Tuning an antibody against a CRM domain protein

The target, a CRM domain-containing protein from Fusobacteriota: MKLNSKQRDFLRKEAHDLDPIVRIGKDGMSHNLVESFLQAIESRELIKVKILQNSEVDKKEVAFELAEKTGSELVGIIGKTLIFYKENKDNPVVSEVLKKI

The starting antibody Fv: VH: EVQLVQSGAEVKKPGASVKVSCKASGYSFSRNSMHWVRQAPGQGLEWIGGIIPTFGVAKYRQKFQGRVTMTADTSTSTVYMELSSLRSEDTAVYYCARKNFPAFNKKTETGFDVWGQGTLVTVSS VL: DVQVTQSPSSLSASVGDRVTITCRSSQSLRDVRGRNWLSWYLHKPGKAPQLLIYEASNRASGVPDRFSGSGSGTDFTLTISSLQPEDFATYYCMQNYSSNYTFGQGTKVEIK

Folding the sequences together gives this model.
Amino acid sequence: MKLNSKQRDFLRKEAHDLDPIVRIGKDGMSHNLVESFLQAIESRELIKVKILQNSEVDKKEVAFELAEKTGSELVGIIGKTLIFYKENKDNPVVSEVLKKI
Amino acid sequence: EVQLVQSGAEVKKPGASVKVSCKASGYSFSRNSMHWVRQAPGQGLEWIGGIIPTFGVAKYRQKFQGRVTMTADTSTSTVYMELSSLRSEDTAVYYCARKNFPAFNKKTETGFDVWGQGTLVTVSS
Amino acid sequence: DVQVTQSPSSLSASVGDRVTITCRSSQSLRDVRGRNWLSWYLHKPGKAPQLLIYEASNRASGVPDRFSGSGSGTDFTLTISSLQPEDFATYYCMQNYSSNYTFGQGTKVEIK
């Protein structure tokens, strides 16, 4: 589903109070990190990824790799925090509300 | 029907730049990545880089970093690849190719499933 | 970077032959969910490459049953069970385990 600007604004607002549950440290991107991301977004549809201060990764490269590997849509960047959305039709959480906007 | 249609052949001098276009039709432009792959004469396929069109987020193979730029125009469903500081070894056929995002609930063809017709770029010495 | 190496570099075969091409990766392409991130392509001069196999063993849409892929981890095989005239082409494997995608050097299948 292609997100419009109202839907992206809604998702960013919903993410505001979320804790980042995927963190990228000095070890950077790995296949285990991608799997952790998948597990988190599969159950939640909307998550934050935090790039820790000790990490030298480029946030645009991280965004590309996560989108590429997981099929998740980047909906916001706030400093070193990335906000991703992916609909799970088998376990909708945010997507049911999102479609009404 | 999904199609990728590329711009026509180009002849360039060493040191110049080339910008190749790839226009998409028949699918949602925002639900995939677009990649560029080239084949020089007598050589195999070489991945250059890819772009997520809706955010302009791109990744390039290190050997092309600093010489390649990929951009997208979502209003025309077109992706561009610009290669600068051309050398004779950049002579190749350049292809764009679509890669679908994986899905949770459905097996997705996760390779490069749709390709443009190719664009010959010749760098004359 | 993840390197993939094909064998053989070329082969000659007749219509009806069984053809086997191997692809070996410098590291495992198997993820924690057991998926193997290797794809196979067919490429003829003057034409765009064509996806044959994705995730090691799944045929892409419209690909005939004579094409099959197998393998896991570092060792993968493309098999053409009965070679047809339209199958004379160069075949490439590609890893997409790392987002720095890499192709094998290619295997040219020529008519004997």

The site centres on a target helix carrying F64, E65 and E68, and the strand from E73 to I77. A helix bearing L38, I41 and E42 and a loop from K86 to D90 complete it. Antibody residues are marked heavy or light and numbered sequentially along each chain, while unmarked residues belong to the target. All structures and outcomes here come from computation, not measurement.

Each candidate is built on and compared with the parent, the best design so far.

1. What does heavy G50R do to binding? Prediction: binding is greatly reduced. The glycine, in the second heavy-chain binding loop, only grazes F64, and with arginine there the complex cannot be modelled reliably. A long side chain may simply not fit. The parent stays.

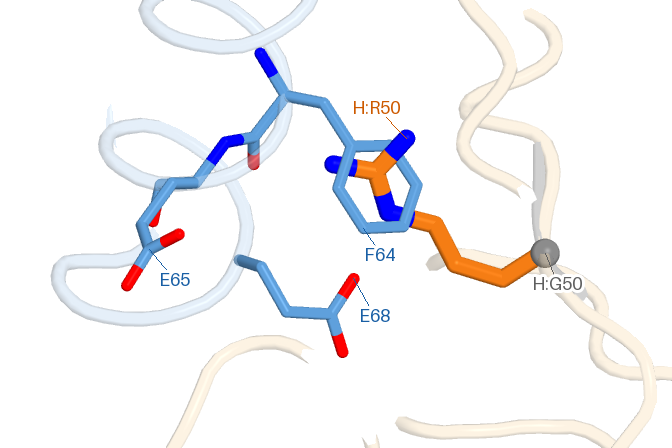
Heavy G50R laid onto the parent's pose near F64, E65 and E68, with the old side chain gray, the new one orange and target residues blue. Dashes in these pictures mark polar contacts in a single prediction; only those that persist from model to model count as bonds in the text.

2. Does heavy P102R weaken or strengthen the grip? Prediction: neither, the grip is essentially unchanged. In the third heavy loop, arginine gives up proline's packing against K69 and T70 but keeps the backbone hydrogen bond to K86. That packing seems dispensable, but with no gain the proline remains.

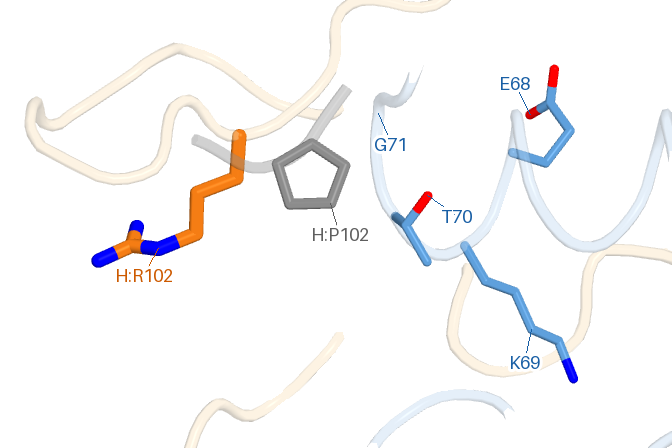
Heavy P102R beside E68, K69, T70 and G71.

3. Does heavy G50P make the association less stable? Prediction: yes, far less stable. Glycine's faint contact with F64 gives way to a complex with no dependable arrangement. Proline is much smaller than arginine, so even modest bulk, or the loss of glycine's backbone freedom, may be too much. The candidate is dropped.

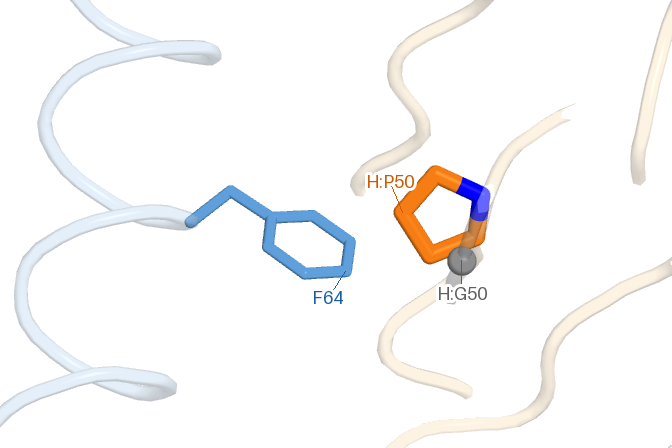
Heavy G50P beside F64.

4. How does heavy K59F affect binding? Prediction: binding is reduced. The lysine, in the second heavy loop, rests against F64 and forms a salt bridge with E65. Phenylalanine meets E61 and F64, and heavy H35 also gains contact with F64, but the bridge is gone. A positive charge probably suits this acidic patch better than extra packing, and lysine stays.

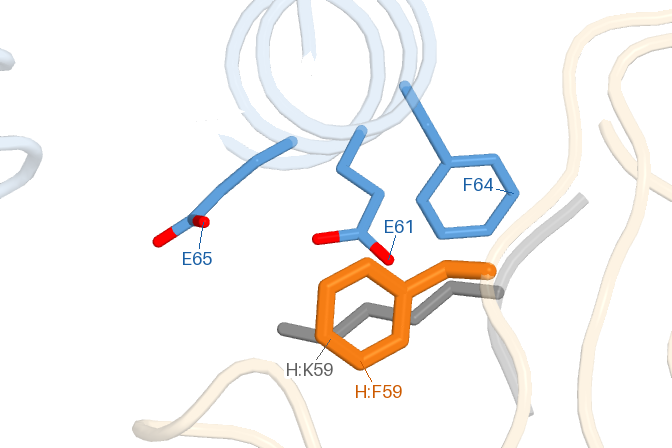
Heavy K59F with E61, F64 and E65.

5. Is the grip tighter or looser with heavy P102T? Prediction: looser. Threonine loses the packing against K69 and T70, keeps the backbone bond to K86 and adds a backbone-to-backbone hydrogen bond with G71. Arginine loses the same packing without penalty, so the contacts do not explain this result. Proline is retained.

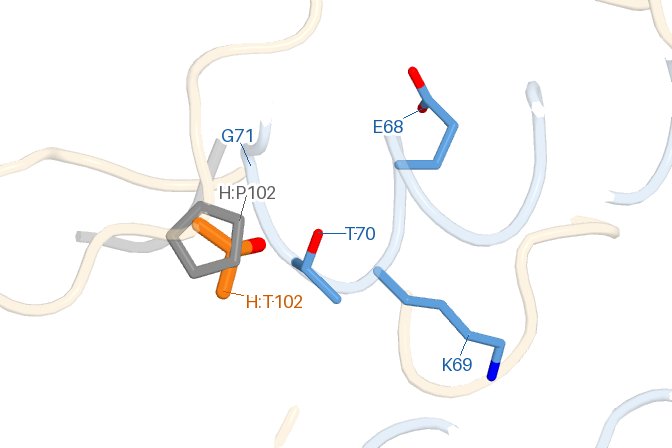
Heavy P102T beside E68, K69, T70 and G71.

6. Does light R33H destabilise the complex? Prediction: yes, it becomes less stable. The arginine, in the first light loop, forms salt bridges with E35 and E42, whereas histidine merely brushes L38. Elsewhere, light S99 gains contact with E68, and heavy K106 comes close to the like-charged K89. The lost bridges or that repulsion could contribute, but this candidate cannot separate them. The parent stays.

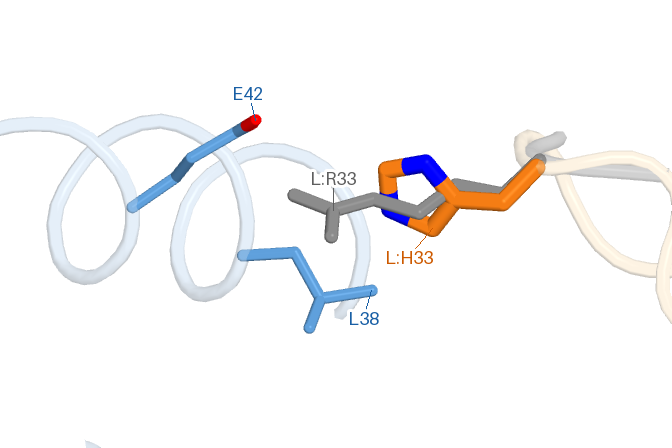
Light R33H near L38 and E42, with the parent laid onto the new pose.

7. What is the consequence of light D31N for binding? Prediction: reduced binding. The aspartate, also in the first light loop, lies against the target's H31. Asparagine holds no lasting contact, although heavy P102 picks up G71. Since the two side chains are similar in size, the negative charge may be what helps. Aspartate is kept.

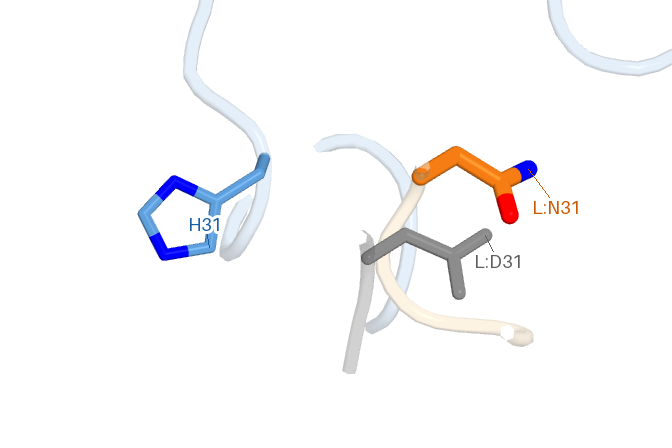
Light D31N beside the target's H31.

8. Does heavy G50F strengthen or weaken the hold on the target? Prediction: it weakens it severely. A large ring replaces the glycine that skims F64, and again no trustworthy pose emerges. Charged, cyclic and aromatic replacements all fare alike, suggesting a need for glycine's small size or flexibility. Glycine stays.

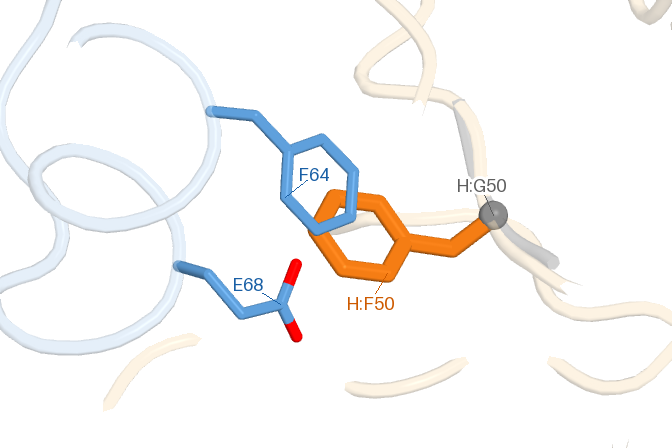
Heavy G50F laid onto the parent's pose near F64 and E68.

9. Is the association less stable with heavy I52L? Prediction: no, it becomes more stable. Leucine keeps isoleucine's contacts with F64 and A67 and also reaches L74, while light S99 gains packing against F64 and E68. Moving the branch one carbon outward seems to fit the second heavy loop better to this hydrophobic patch. This candidate becomes the parent.

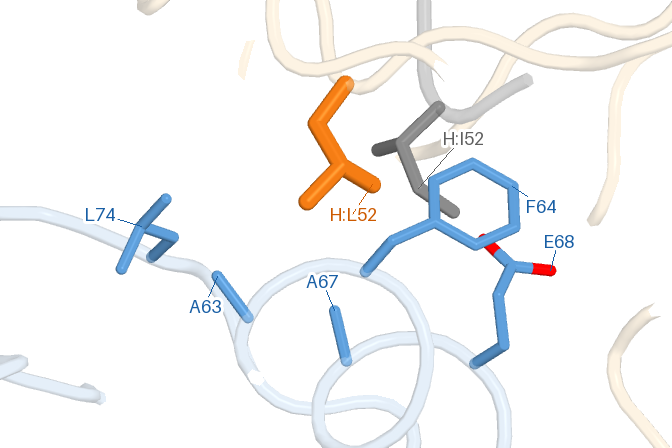
Heavy I52L among A63, F64, A67, E68 and L74.

10. What do heavy A103E and light S99P together do to binding? Prediction: binding is enhanced. In the third light loop, proline lies against F64 and E65, where serine meets F64 and E68. In the third heavy loop, glutamate trades alanine's contacts with E87 and K89 for a glancing one with K86. Nearby, heavy K59 gains a salt bridge to E61, heavy P102 meets G71 and heavy N105 hydrogen-bonds to N88. Lost are the heavy H35 bond to E68 and the packing of heavy R31 on E73 and heavy L52 on L74. Neither substitution can be credited alone, and both enter the new parent.

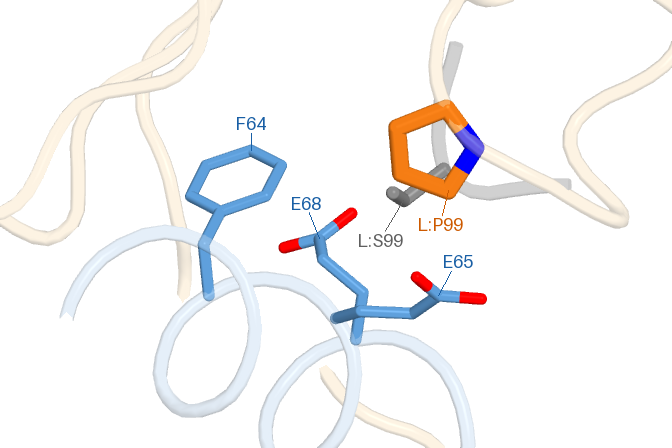
Light S99P with F64, E65 and E68.

11. Does heavy N105D loosen or tighten the grip? Prediction: neither, it is about the same. This third-loop asparagine hydrogen-bonds to N88, D90 and the backbone of K89. Aspartate makes no persistent contact, and heavy F104 loses touch with I41. The contacts do not explain why these losses cost so little. Asparagine remains.

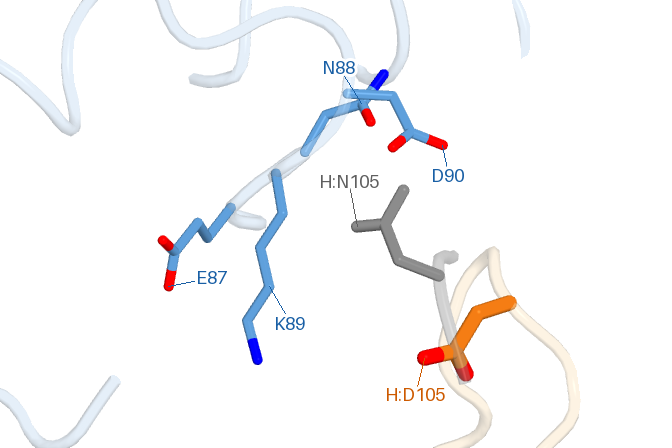
Heavy N105D beside E87, N88, K89 and D90.

12. Do heavy V57F and heavy E103M make the complex less stable? Prediction: yes, stability falls. In the second heavy loop, valine touches K60 and F64, while phenylalanine keeps K60 and exchanges F64 for A63, L74 and I77. Methionine, like the glutamate it replaces, hardly reaches K86. Heavy K99 and heavy N105 gain packing on E68 and N88 respectively, and heavy F101 loses S72. Leaving F64 may hurt, but the substitutions are not tested apart. Both are dropped.

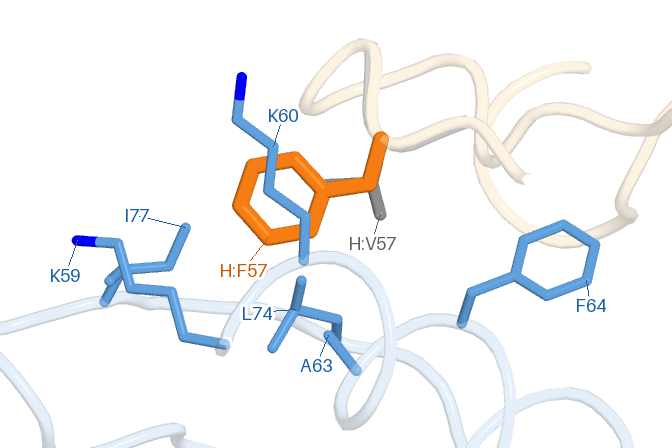
Heavy V57F among the target's K59, K60, A63, F64, L74 and I77.

13. How does binding respond to light R33T? Prediction: it is essentially unaltered. Threonine gives up the salt bridges to E35 and E42 and only skims L38, which arginine leans on. The bridges thus look dispensable in this parent, and their loss alone is a doubtful explanation for the histidine result. Arginine stays.

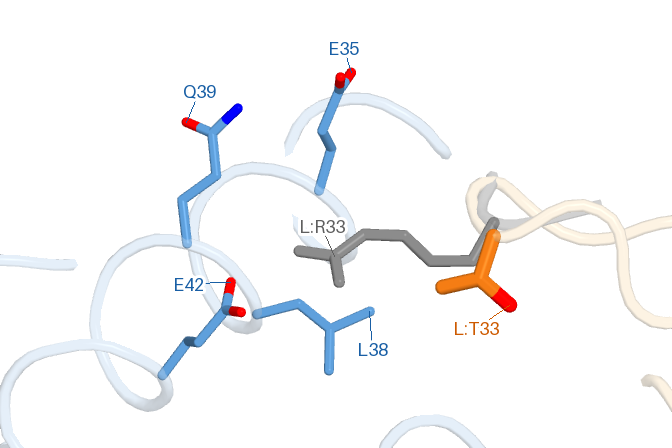
Light R33T with E35, L38, Q39 and E42.

14. Does heavy F55M weaken or strengthen the grip? Prediction: it strengthens it. This second-loop phenylalanine lies along L74, V75, G76 and I77. Methionine lets go of I77 but keeps the rest, and heavy L52 and heavy V57 both gain contact with L74. A slimmer, flexible side chain may let its neighbours settle against the strand. The substitution joins the parent.

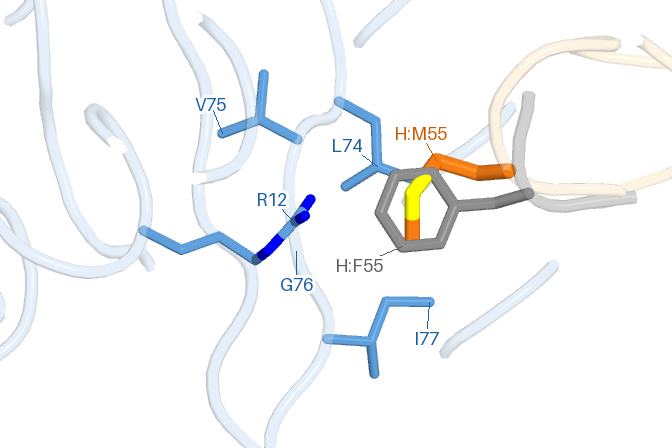
Heavy F55M beside R12, L74, V75, G76 and I77.

15. Do heavy F104W and light R33S destabilise the association? Prediction: no, stability is about the same. In the third heavy loop, tryptophan keeps phenylalanine's contacts with L38, I41, E42, K86 and N88 and adds a hydrogen bond to the E87 backbone. Serine loses arginine's hold on L38 and E42. Heavy R31 moves its hydrogen bond from the backbone of M1 to that of G71, and heavy K59 packs against E61, while the bonds from heavy P102 to K86 and heavy N105 to N88 disappear. The substitutions may each be neutral or may cancel, and neither is kept.

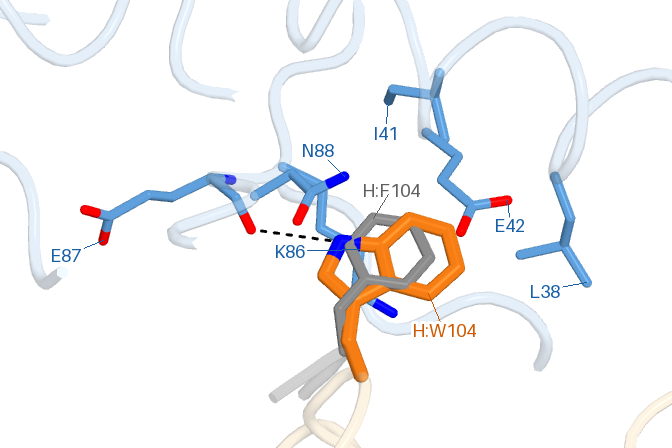
Heavy F104W among L38, I41, E42, K86, E87 and N88.

16. What does heavy M55W mean for binding? Prediction: binding is reduced. Tryptophan covers L74, V75 and G76 as methionine does, and adds I77. Both aromatic residues tried here touch more of the strand yet fare worse, suggesting that a pliable fit counts for more than coverage. Methionine stays.

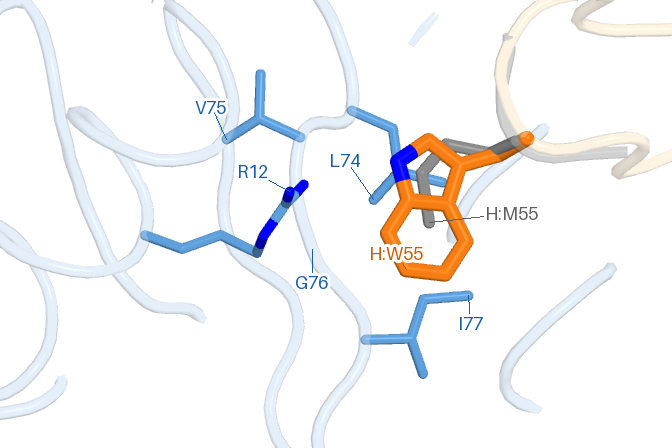
Heavy M55W beside R12, L74, V75, G76 and I77.

The best design is candidate 14, which carries heavy I52L, heavy F55M, heavy A103E and light S99P. It is predicted to bind far better than the start, with a confidently modelled interface.

Its sequence: VH: EVQLVQSGAEVKKPGASVKVSCKASGYSFSRNSMHWVRQAPGQGLEWIGGILPTMGVAKYRQKFQGRVTMTADTSTSTVYMELSSLRSEDTAVYYCARKNFPEFNKKTETGFDVWGQGTLVTVSS VL: DVQVTQSPSSLSASVGDRVTITCRSSQSLRDVRGRNWLSWYLHKPGKAPQLLIYEASNRASGVPDRFSGSGSGTDFTLTISSLQPEDFATYYCMQNYSPNYTFGQGTKVEIK

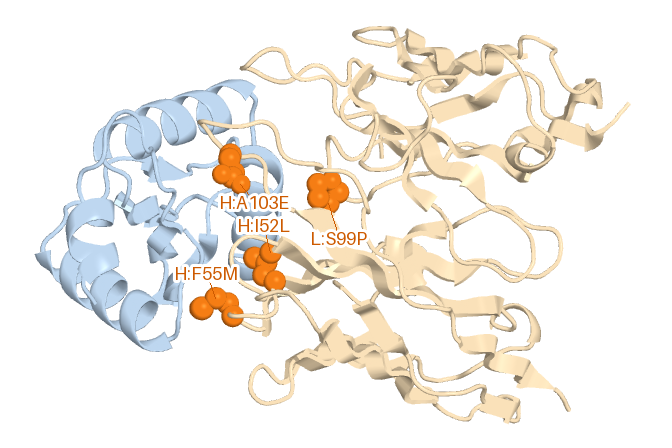
The whole final complex, with the target pale blue, the antibody pale orange and side chains that differ from the start as orange spheres.

The predictions favor a binder that covers F64, A67 and the L74 strand with medium-sized hydrophobic side chains: leucine at heavy 52, methionine at heavy 55 and, less certainly, valine at heavy 57. They also favor lysine at heavy 59 beside E61 and E65, and aspartate at light 31. Proline at light 99 and glutamate at heavy 103 are supported only as a pair.

In the final model, heavy S33, heavy K99 and light Y101 give E68 polar partners, though none is varied, and an aromatic ring at heavy 104 spans the I41 helix and the K86 loop. The salt bridges of light R33 and the hydrogen bonds of heavy N105 appear to matter less than they look. The predictions argue against replacing heavy G50, and against aromatic rings at heavy 55, phenylalanine at heavy 59, threonine at heavy 102 and histidine at light 33.